# A nanobody against a bacterial cupin domain

The target, a bacterial cupin type-2 domain-containing protein: MEVKNIETELKNAPIDKGASIKIAKLTGDDALSIFAAEVAPHSRLNPHYHTSGIETYQVYRGTGLMRIGRPDGETAVWTDELHVKTGDCFSIPEGSVHQIVNESDAPLMVIFSCPAAHLGNDRFFVKD

The starting nanobody (VHH): QVQLQESGGGLVQPGGSLRLSCAASGSIDEFSQFGWYRQPPGKQREWVATINNNGRTLYADSVKGRFAISRDNAKNTVYLQMNDLKPEDTAVYYCNAQSWFYESWGQGTQVTVSS

Residues are numbered sequentially along each chain, without an antibody numbering scheme. All structures and effects come from computer prediction, and none has been confirmed by experiment.

The site centers on target residues Gly120 to Lys127 and the neighboring Leu45, Asn46 and His48. The binder's CDR2 loop lies against target Asn121 to Phe124, and its CDR1 residue Gln33 touches target Phe124 and Phe125. CDR3 hydrogen-bonds through its backbone to target Asn46 and presents two aromatic side chains, Trp100 and Phe101. The framework reaches target Glu74 and Lys127. Each mutant is made from, and compared with, the best design so far.

## The CDR loops across the site

The first mutant has isoleucine in place of Phe31, proline in place of Arg56 and leucine in place of Tyr102. It ranks far lower, with no reliable placement on the target. Binder Phe31 only grazed the target and Tyr102 bonded through its backbone, while Arg56 lay against target Asn121 and Phe124 and formed a salt bridge with Asp122. Proline removes that charge and constrains the backbone, but any of the changes could be responsible.

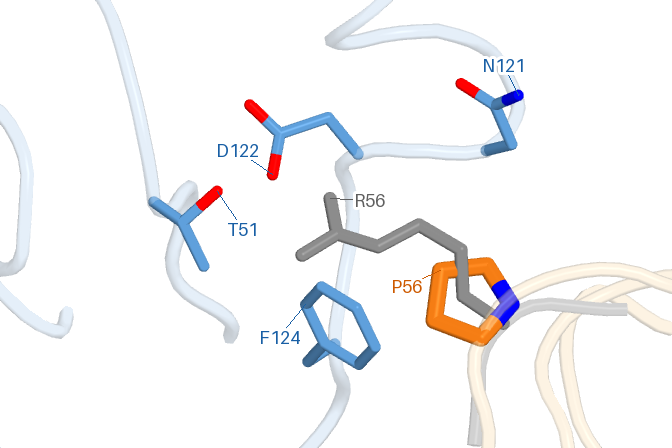
Proline (orange, new) in place of binder Arg56 (gray, old), with target Thr51, Asn121, Asp122 and Phe124 in blue. Here and below, any dashes link polar atoms that lie close in one sampled model; the text follows the consensus of the predictions, so the two can differ.

Glutamate in place of Asn52, with valines in place of Gln98 and Phe101, underperforms badly in silico. The binding mode becomes uncertain. Binder Asn52 hydrogen-bonded to the target backbone at Asn121 and Arg123, Gln98 did so at Val126, and Phe101 covered target Asp16, Ile21 and Leu45. Glutamate cannot donate a hydrogen bond as an amide does, and valine has little reach, so all three anchors may suffer.

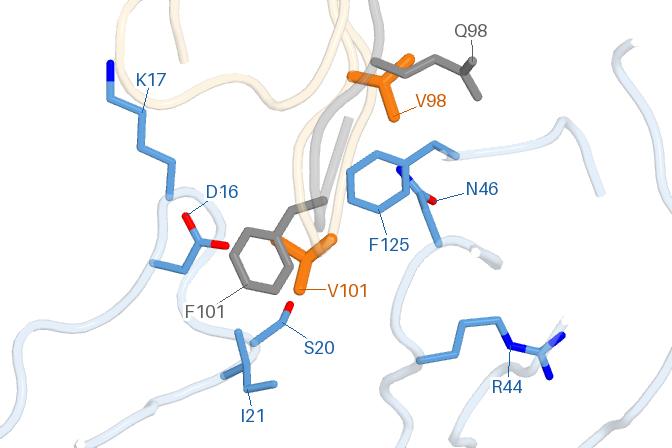
Valines in place of binder Phe101 and Gln98, near target Ile21, Asn46 and Phe125.

Aspartate in place of Glu30, together with methionine in place of Gln98, is predicted to stabilize the complex. Binder residue 30 makes no lasting contact in either form. Met98 gives up glutamine's hydrogen bond but extends its packing from target Phe125 to Asn46, Val126 and Lys127. A flexible, nonpolar chain plausibly suits this surface, though its effect is not isolated. Both changes carry forward.

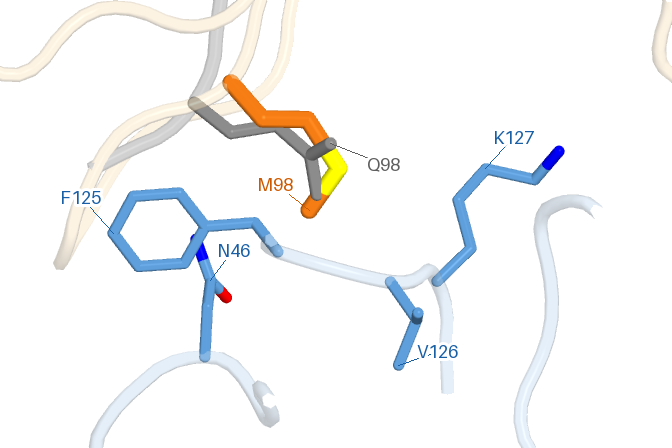
Methionine in place of binder Gln98, with target Asn46, Phe125, Val126 and Lys127.

With methionine in place of Ser99 and tryptophan in place of Glu103, the design ranks much lower. Binder Ser99 made a backbone hydrogen bond to target Asn46, and Glu103 lightly touched target Lys127. Added bulk may disturb CDR3, but the mutant has no dependable docked structure in which to check this.

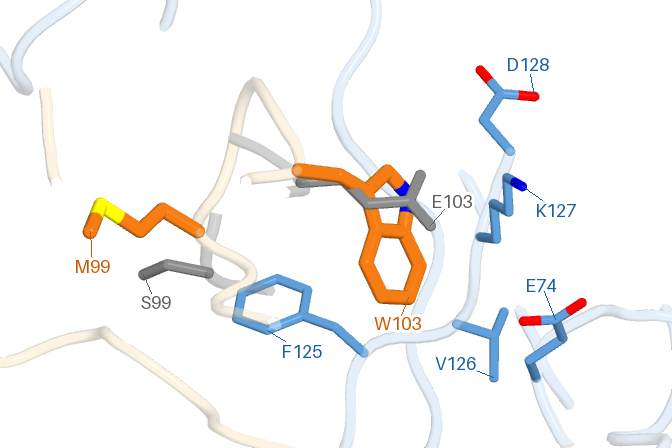
Methionine in place of binder Ser99 and tryptophan in place of Glu103, near target Phe125 and Lys127.

## Around target Phe124 and Phe125

Tyrosine in place of Arg56 is predicted to destabilize the complex. In the best design so far, this arginine hydrogen-bonds to target Thr51, pairs with Asp122 and rests on Phe124. Tyrosine keeps only the Phe124 contact, so it seems to retain the bulk without the polar interactions. Binder Trp105 also leaves target Lys127, while Phe101 gains contact with target Leu45.

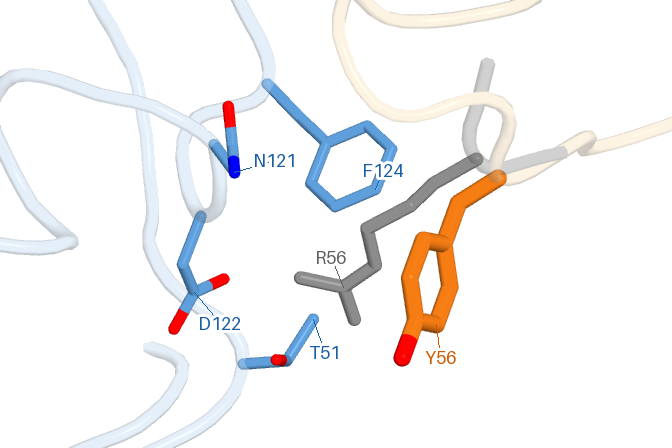
Tyrosine in place of binder Arg56, with target Thr51, Asp122 and Phe124.

Next come histidine in place of Leu58 and phenylalanine in place of Trp100, which underperform by a wide margin. Binder His58 still meets target Phe124, and Phe100 keeps tryptophan's partners while adding target Ile23. However, binder Gln33 and Asn52 both lose Phe124, and Asn52 loses its bond to the backbone of target Arg123. A more polar residue at 58 or a smaller ring at 100 could loosen this region.

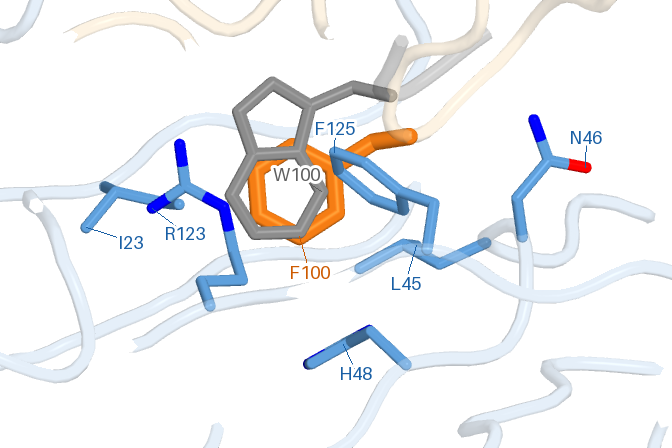
Phenylalanine in place of binder Trp100, among target Ile23, Leu45, His48, Arg123 and Phe125.

A mutant with tyrosine in place of Leu58 and valine in place of Met98 ranks far lower. The model cannot dock it convincingly. Tyrosine may crowd target Phe124, where leucine fitted, and valine is probably too short to span target Asn46 and Phe125 to Lys127 as methionine did. Both mutants with Val98 fare poorly, but each carries other changes.

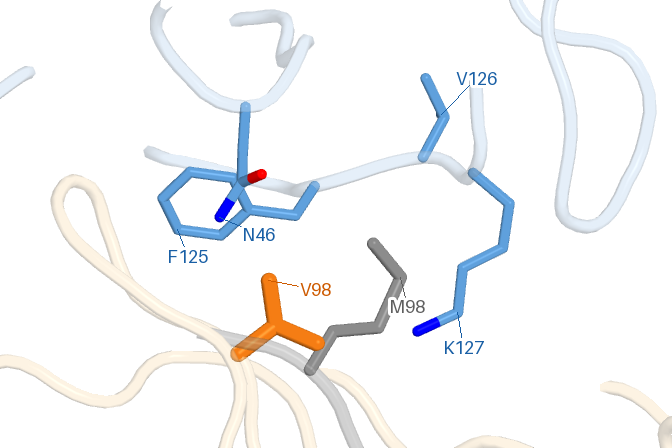
Valine in place of binder Met98, with target Asn46, Phe125, Val126 and Lys127.

Serine in place of Asn53, proline in place of Asn54 and arginine in place of Ser99 together underperform in silico. Binder Arg99 keeps the backbone bond to target Asn46 and adds a salt bridge to Asp16 and a hydrogen bond to the Lys17 backbone. In CDR2, Ser53 loses an already faint contact, and Pro54 touches target Gly120 and Asn121 without asparagine's hydrogen bond. The new salt bridge is not enough to lift the combination.

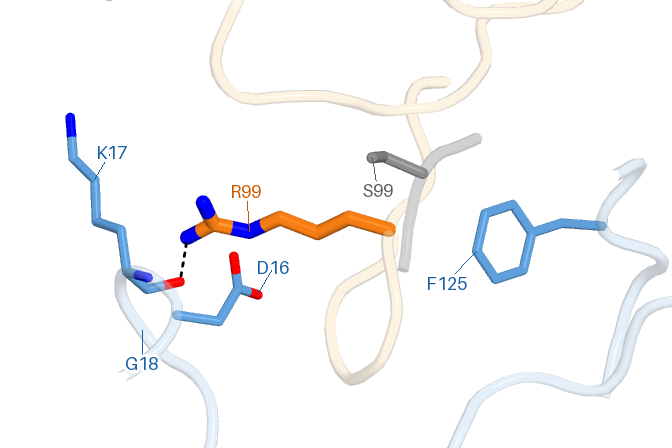
Arginine in place of binder Ser99, with target Asp16, Lys17 and Phe125.

The combination of tryptophan in place of Asn52, lysine in place of Arg56 and glutamine in place of Trp100 is predicted to destabilize the complex. The binder shifts on the target. Its Trp52 and Lys56 touch target Phe124 but lose their predecessors' polar bonds, and its Gln33 and Leu58 leave that ring. Binder Gln100 hydrogen-bonds to target Arg123 but no longer packs against it or His48, suggesting that an amide fills this space less well than an indole.

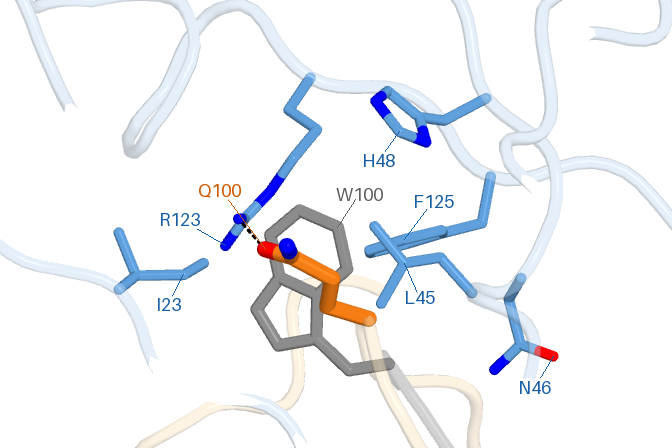
Glutamine in place of binder Trp100, among target Leu45, His48, Arg123 and Phe125.

Glycine in place of Arg56, on its own, ranks far higher and is carried forward. The bonds to target Thr51 and Asp122 disappear, and glycine merely brushes Asn121 and Phe124. Yet binder Asn52 now bonds to the backbone of target Gly120 and packs against Asn121, and framework Arg45 pairs with target Glu74, although a few packing contacts lapse elsewhere. Removing bulk, or freeing the backbone, probably lets CDR2 settle better. This fits the tyrosine result, since tyrosine offers neither relief.

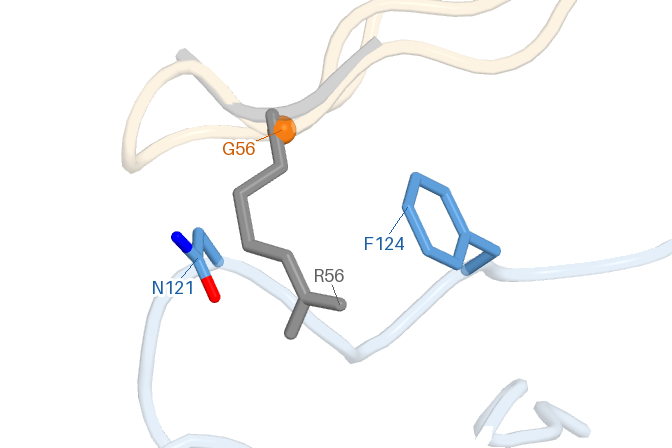
Glycine in place of binder Arg56 near target Asn121 and Phe124, with the earlier binder overlaid on the mutant's pose.

## CDR3 beside target Asn46 and Lys127

Aspartate in place of Glu103 leaves the ranking essentially unchanged. Glutamate lay against target Lys127, and the shorter aspartate only skims it. With the negative charge preserved, length seems to matter little here, and the binder keeps Glu103.

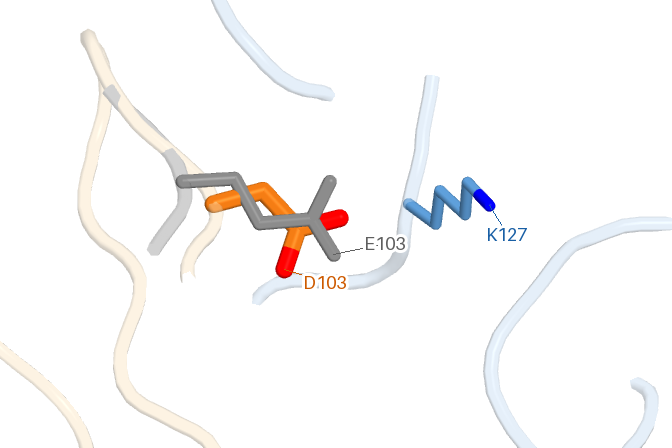
Aspartate in place of binder Glu103, beside target Lys127.

Restoring arginine in place of Gly56 and glutamine in place of Met98 is predicted to destabilize the complex greatly. Both recover their earlier hydrogen bonds, but residue 98 stops packing against target Val126 and Lys127. The binder's Asn52 and Arg45 lose the contacts gained with glycine, and its Asp29 approaches the like-charged target Asp16. Direct polar bonds from these side chains appear to be worth less than the overall fit.

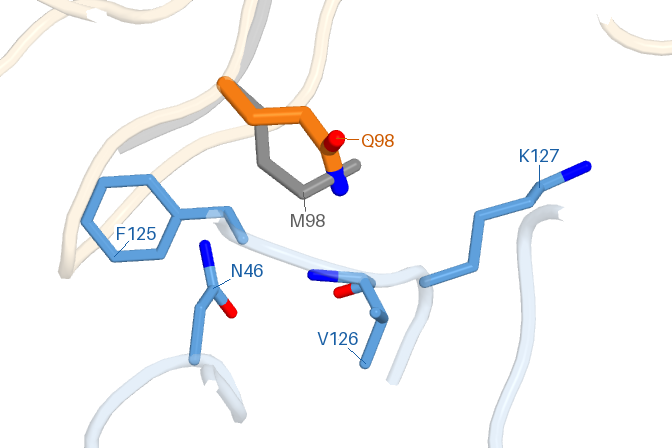
Glutamine in place of binder Met98, with target Asn46, Phe125, Val126 and Lys127.

The mutant with threonine in place of Tyr102 ranks lower. Its backbone bond to target Asn46 survives, and binder Trp47 and Met98 even gain contacts with target Gly73 and Asn46, respectively. The contacts do not explain the drop.

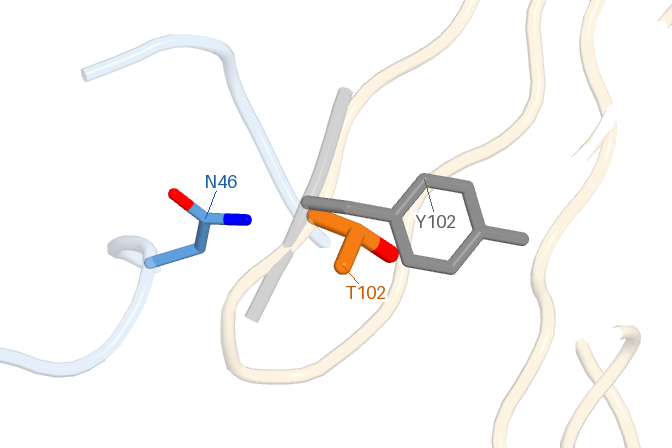
Threonine in place of binder Tyr102, beside target Asn46.

Serine in place of Tyr102 also underperforms. The contacts resemble those with threonine, except that binder Asp29 moves near target Asp16. Since both small residues keep the backbone bond, the tyrosine ring may act indirectly, perhaps by supporting the shape of CDR3.

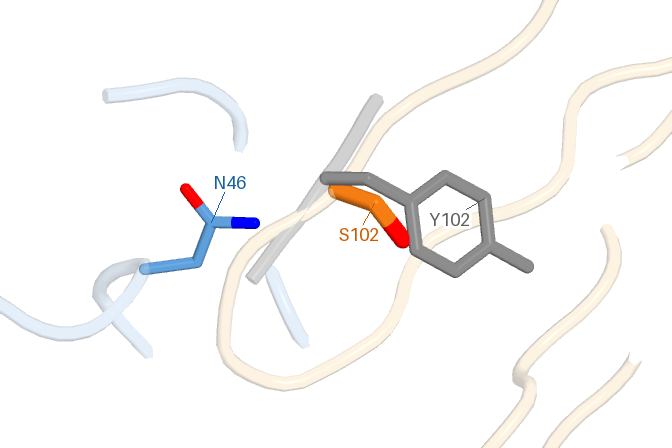
Serine in place of binder Tyr102, beside target Asn46.

Histidine in place of Phe101, paired with arginine in place of Tyr102, is predicted to destabilize the complex. Binder Phe101 lay on the hydrophobic target residues Ile21 and Leu45. The more polar histidine instead meets target Gly18 and Ala19 and bonds to the Lys17 backbone. Binder Arg102 keeps the bond to target Asn46, but CDR2 loses contacts with target Gly120, Arg123 and Phe124. Replacing tyrosine is costly by itself in the earlier mutants, so histidine's share is uncertain.

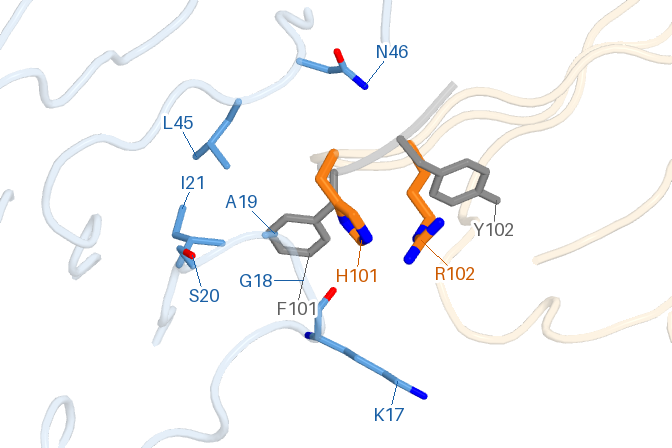
Histidine in place of binder Phe101 and arginine in place of Tyr102, near target Lys17, Ala19, Ile21, Leu45 and Asn46.

## CDR2 and CDR3 on either side of target Arg123

Alanine in place of Ser32, glycine in place of Asn54 and aspartate in place of Glu103 jointly outperform the best design so far, and all are kept. Binder residue 32 stays out of contact, while Gly54 gives up a bond to target Gly120 and only grazes Asn121. Binder Asp103 now forms a salt bridge with target Lys127, and Phe31, Tyr37 and Trp47 gain target Arg123, Lys127 and Gly73, respectively. Binder Arg45 loses its salt bridge, and Asn52 loses its bonds to target Gly120 and Asn121. Aspartate alone was neutral, so the gain presumably needs at least one of the other changes.

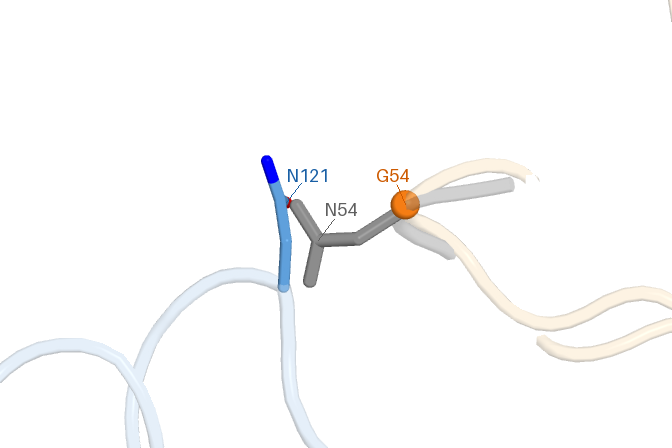
Glycine in place of binder Asn54 near target Asn121, with the earlier binder overlaid on the mutant's pose.

With phenylalanine in place of Asn52, glutamate in place of Tyr102 and glycine in place of Asp103, the ranking falls steeply. No trustworthy complex emerges. The binder's Phe52 cannot make asparagine's bond to the backbone of target Arg123, Gly103 cannot pair with target Lys127, and the ring at 102 is gone. Each is a plausible cost.

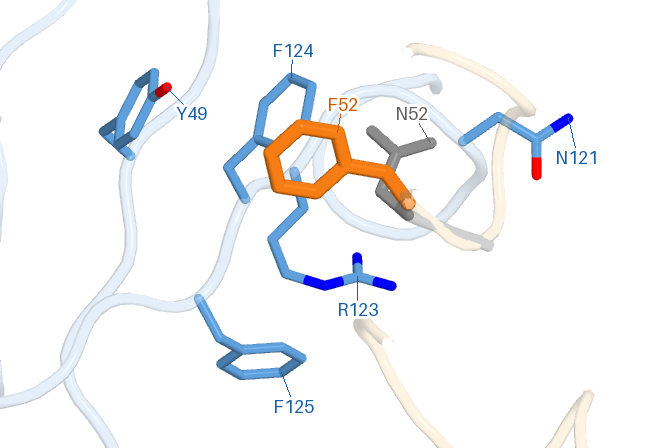
Phenylalanine in place of binder Asn52 near target Asn121, Arg123 and Phe124, with the mutant overlaid on the earlier design's pose.

Glycine in place of Asn53, along with arginine in place of Ser99, underperforms severely in silico. Binder residue 53 loses its hydrogen bond to the backbone of target Gly120. Arg99 again pairs with target Asp16, but here it also sits near the positive target Arg123. Binder Phe31, Tyr37 and Trp47 lose their recently gained contacts, though Asn52 recovers target Asn121. Charge repulsion, a looser CDR2 or both may be at work.

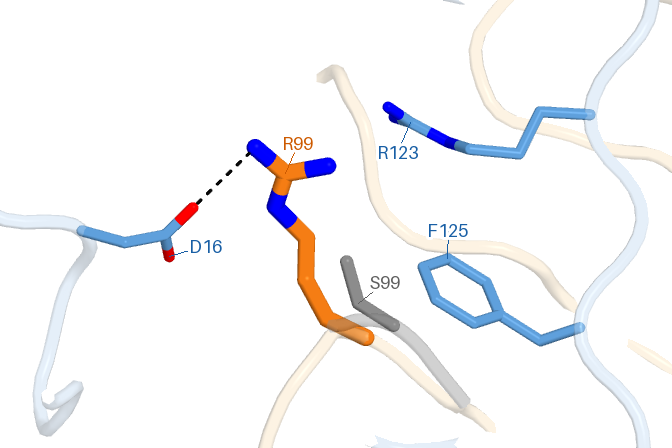
Arginine in place of binder Ser99, with target Asp16, Arg123 and Phe125.

## The whole interface

The best design overall carries Asp30, Ala32, Gly54, Gly56, Met98 and Asp103. It ranks far above the starting nanobody, and its interface is modelled with confidence.

Its sequence: QVQLQESGGGLVQPGGSLRLSCAASGSIDDFAQFGWYRQPPGKQREWVATINNGGGTLYADSVKGRFAISRDNAKNTVYLQMNDLKPEDTAVYYCNAMSWFYDSWGQGTQVTVSS

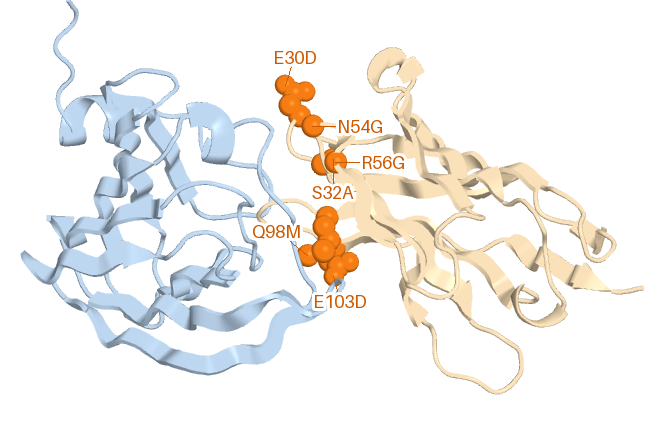
The final complex, with the target pale blue, the binder pale orange and side chains that differ from the start as orange spheres.

The predictions favor a binder that covers the target's exposed nonpolar groups. Tryptophan at 100 fills the space among target Leu45, His48, Leu119, Arg123 and Phe125, and phenylalanine at 101 covers target Ile21 and Leu45. A long, flexible, nonpolar residue at 98 lies along target Phe125 to Lys127, while binder Gln33, Thr50, Asn52 and Leu58 surround target Phe124. Most of these preferences are inferred from combined changes.

The favored polar contacts run from the CDR3 backbone to target Asn46, from binder Gln33, Asn52 and Asn53 to the target backbone, and from an acidic residue at 103 to target Lys127. Single changes give the clearest guidance: glycine at 56, even at the cost of a salt bridge, and tyrosine at 102 over serine or threonine. Glycine at 54 is also accommodated.

The predictions argue against bulk at 56 and, less directly, against large residues at 99, valine at 98, smaller or more polar residues at 100 and 101, and replacing the asparagines at 52 and 53.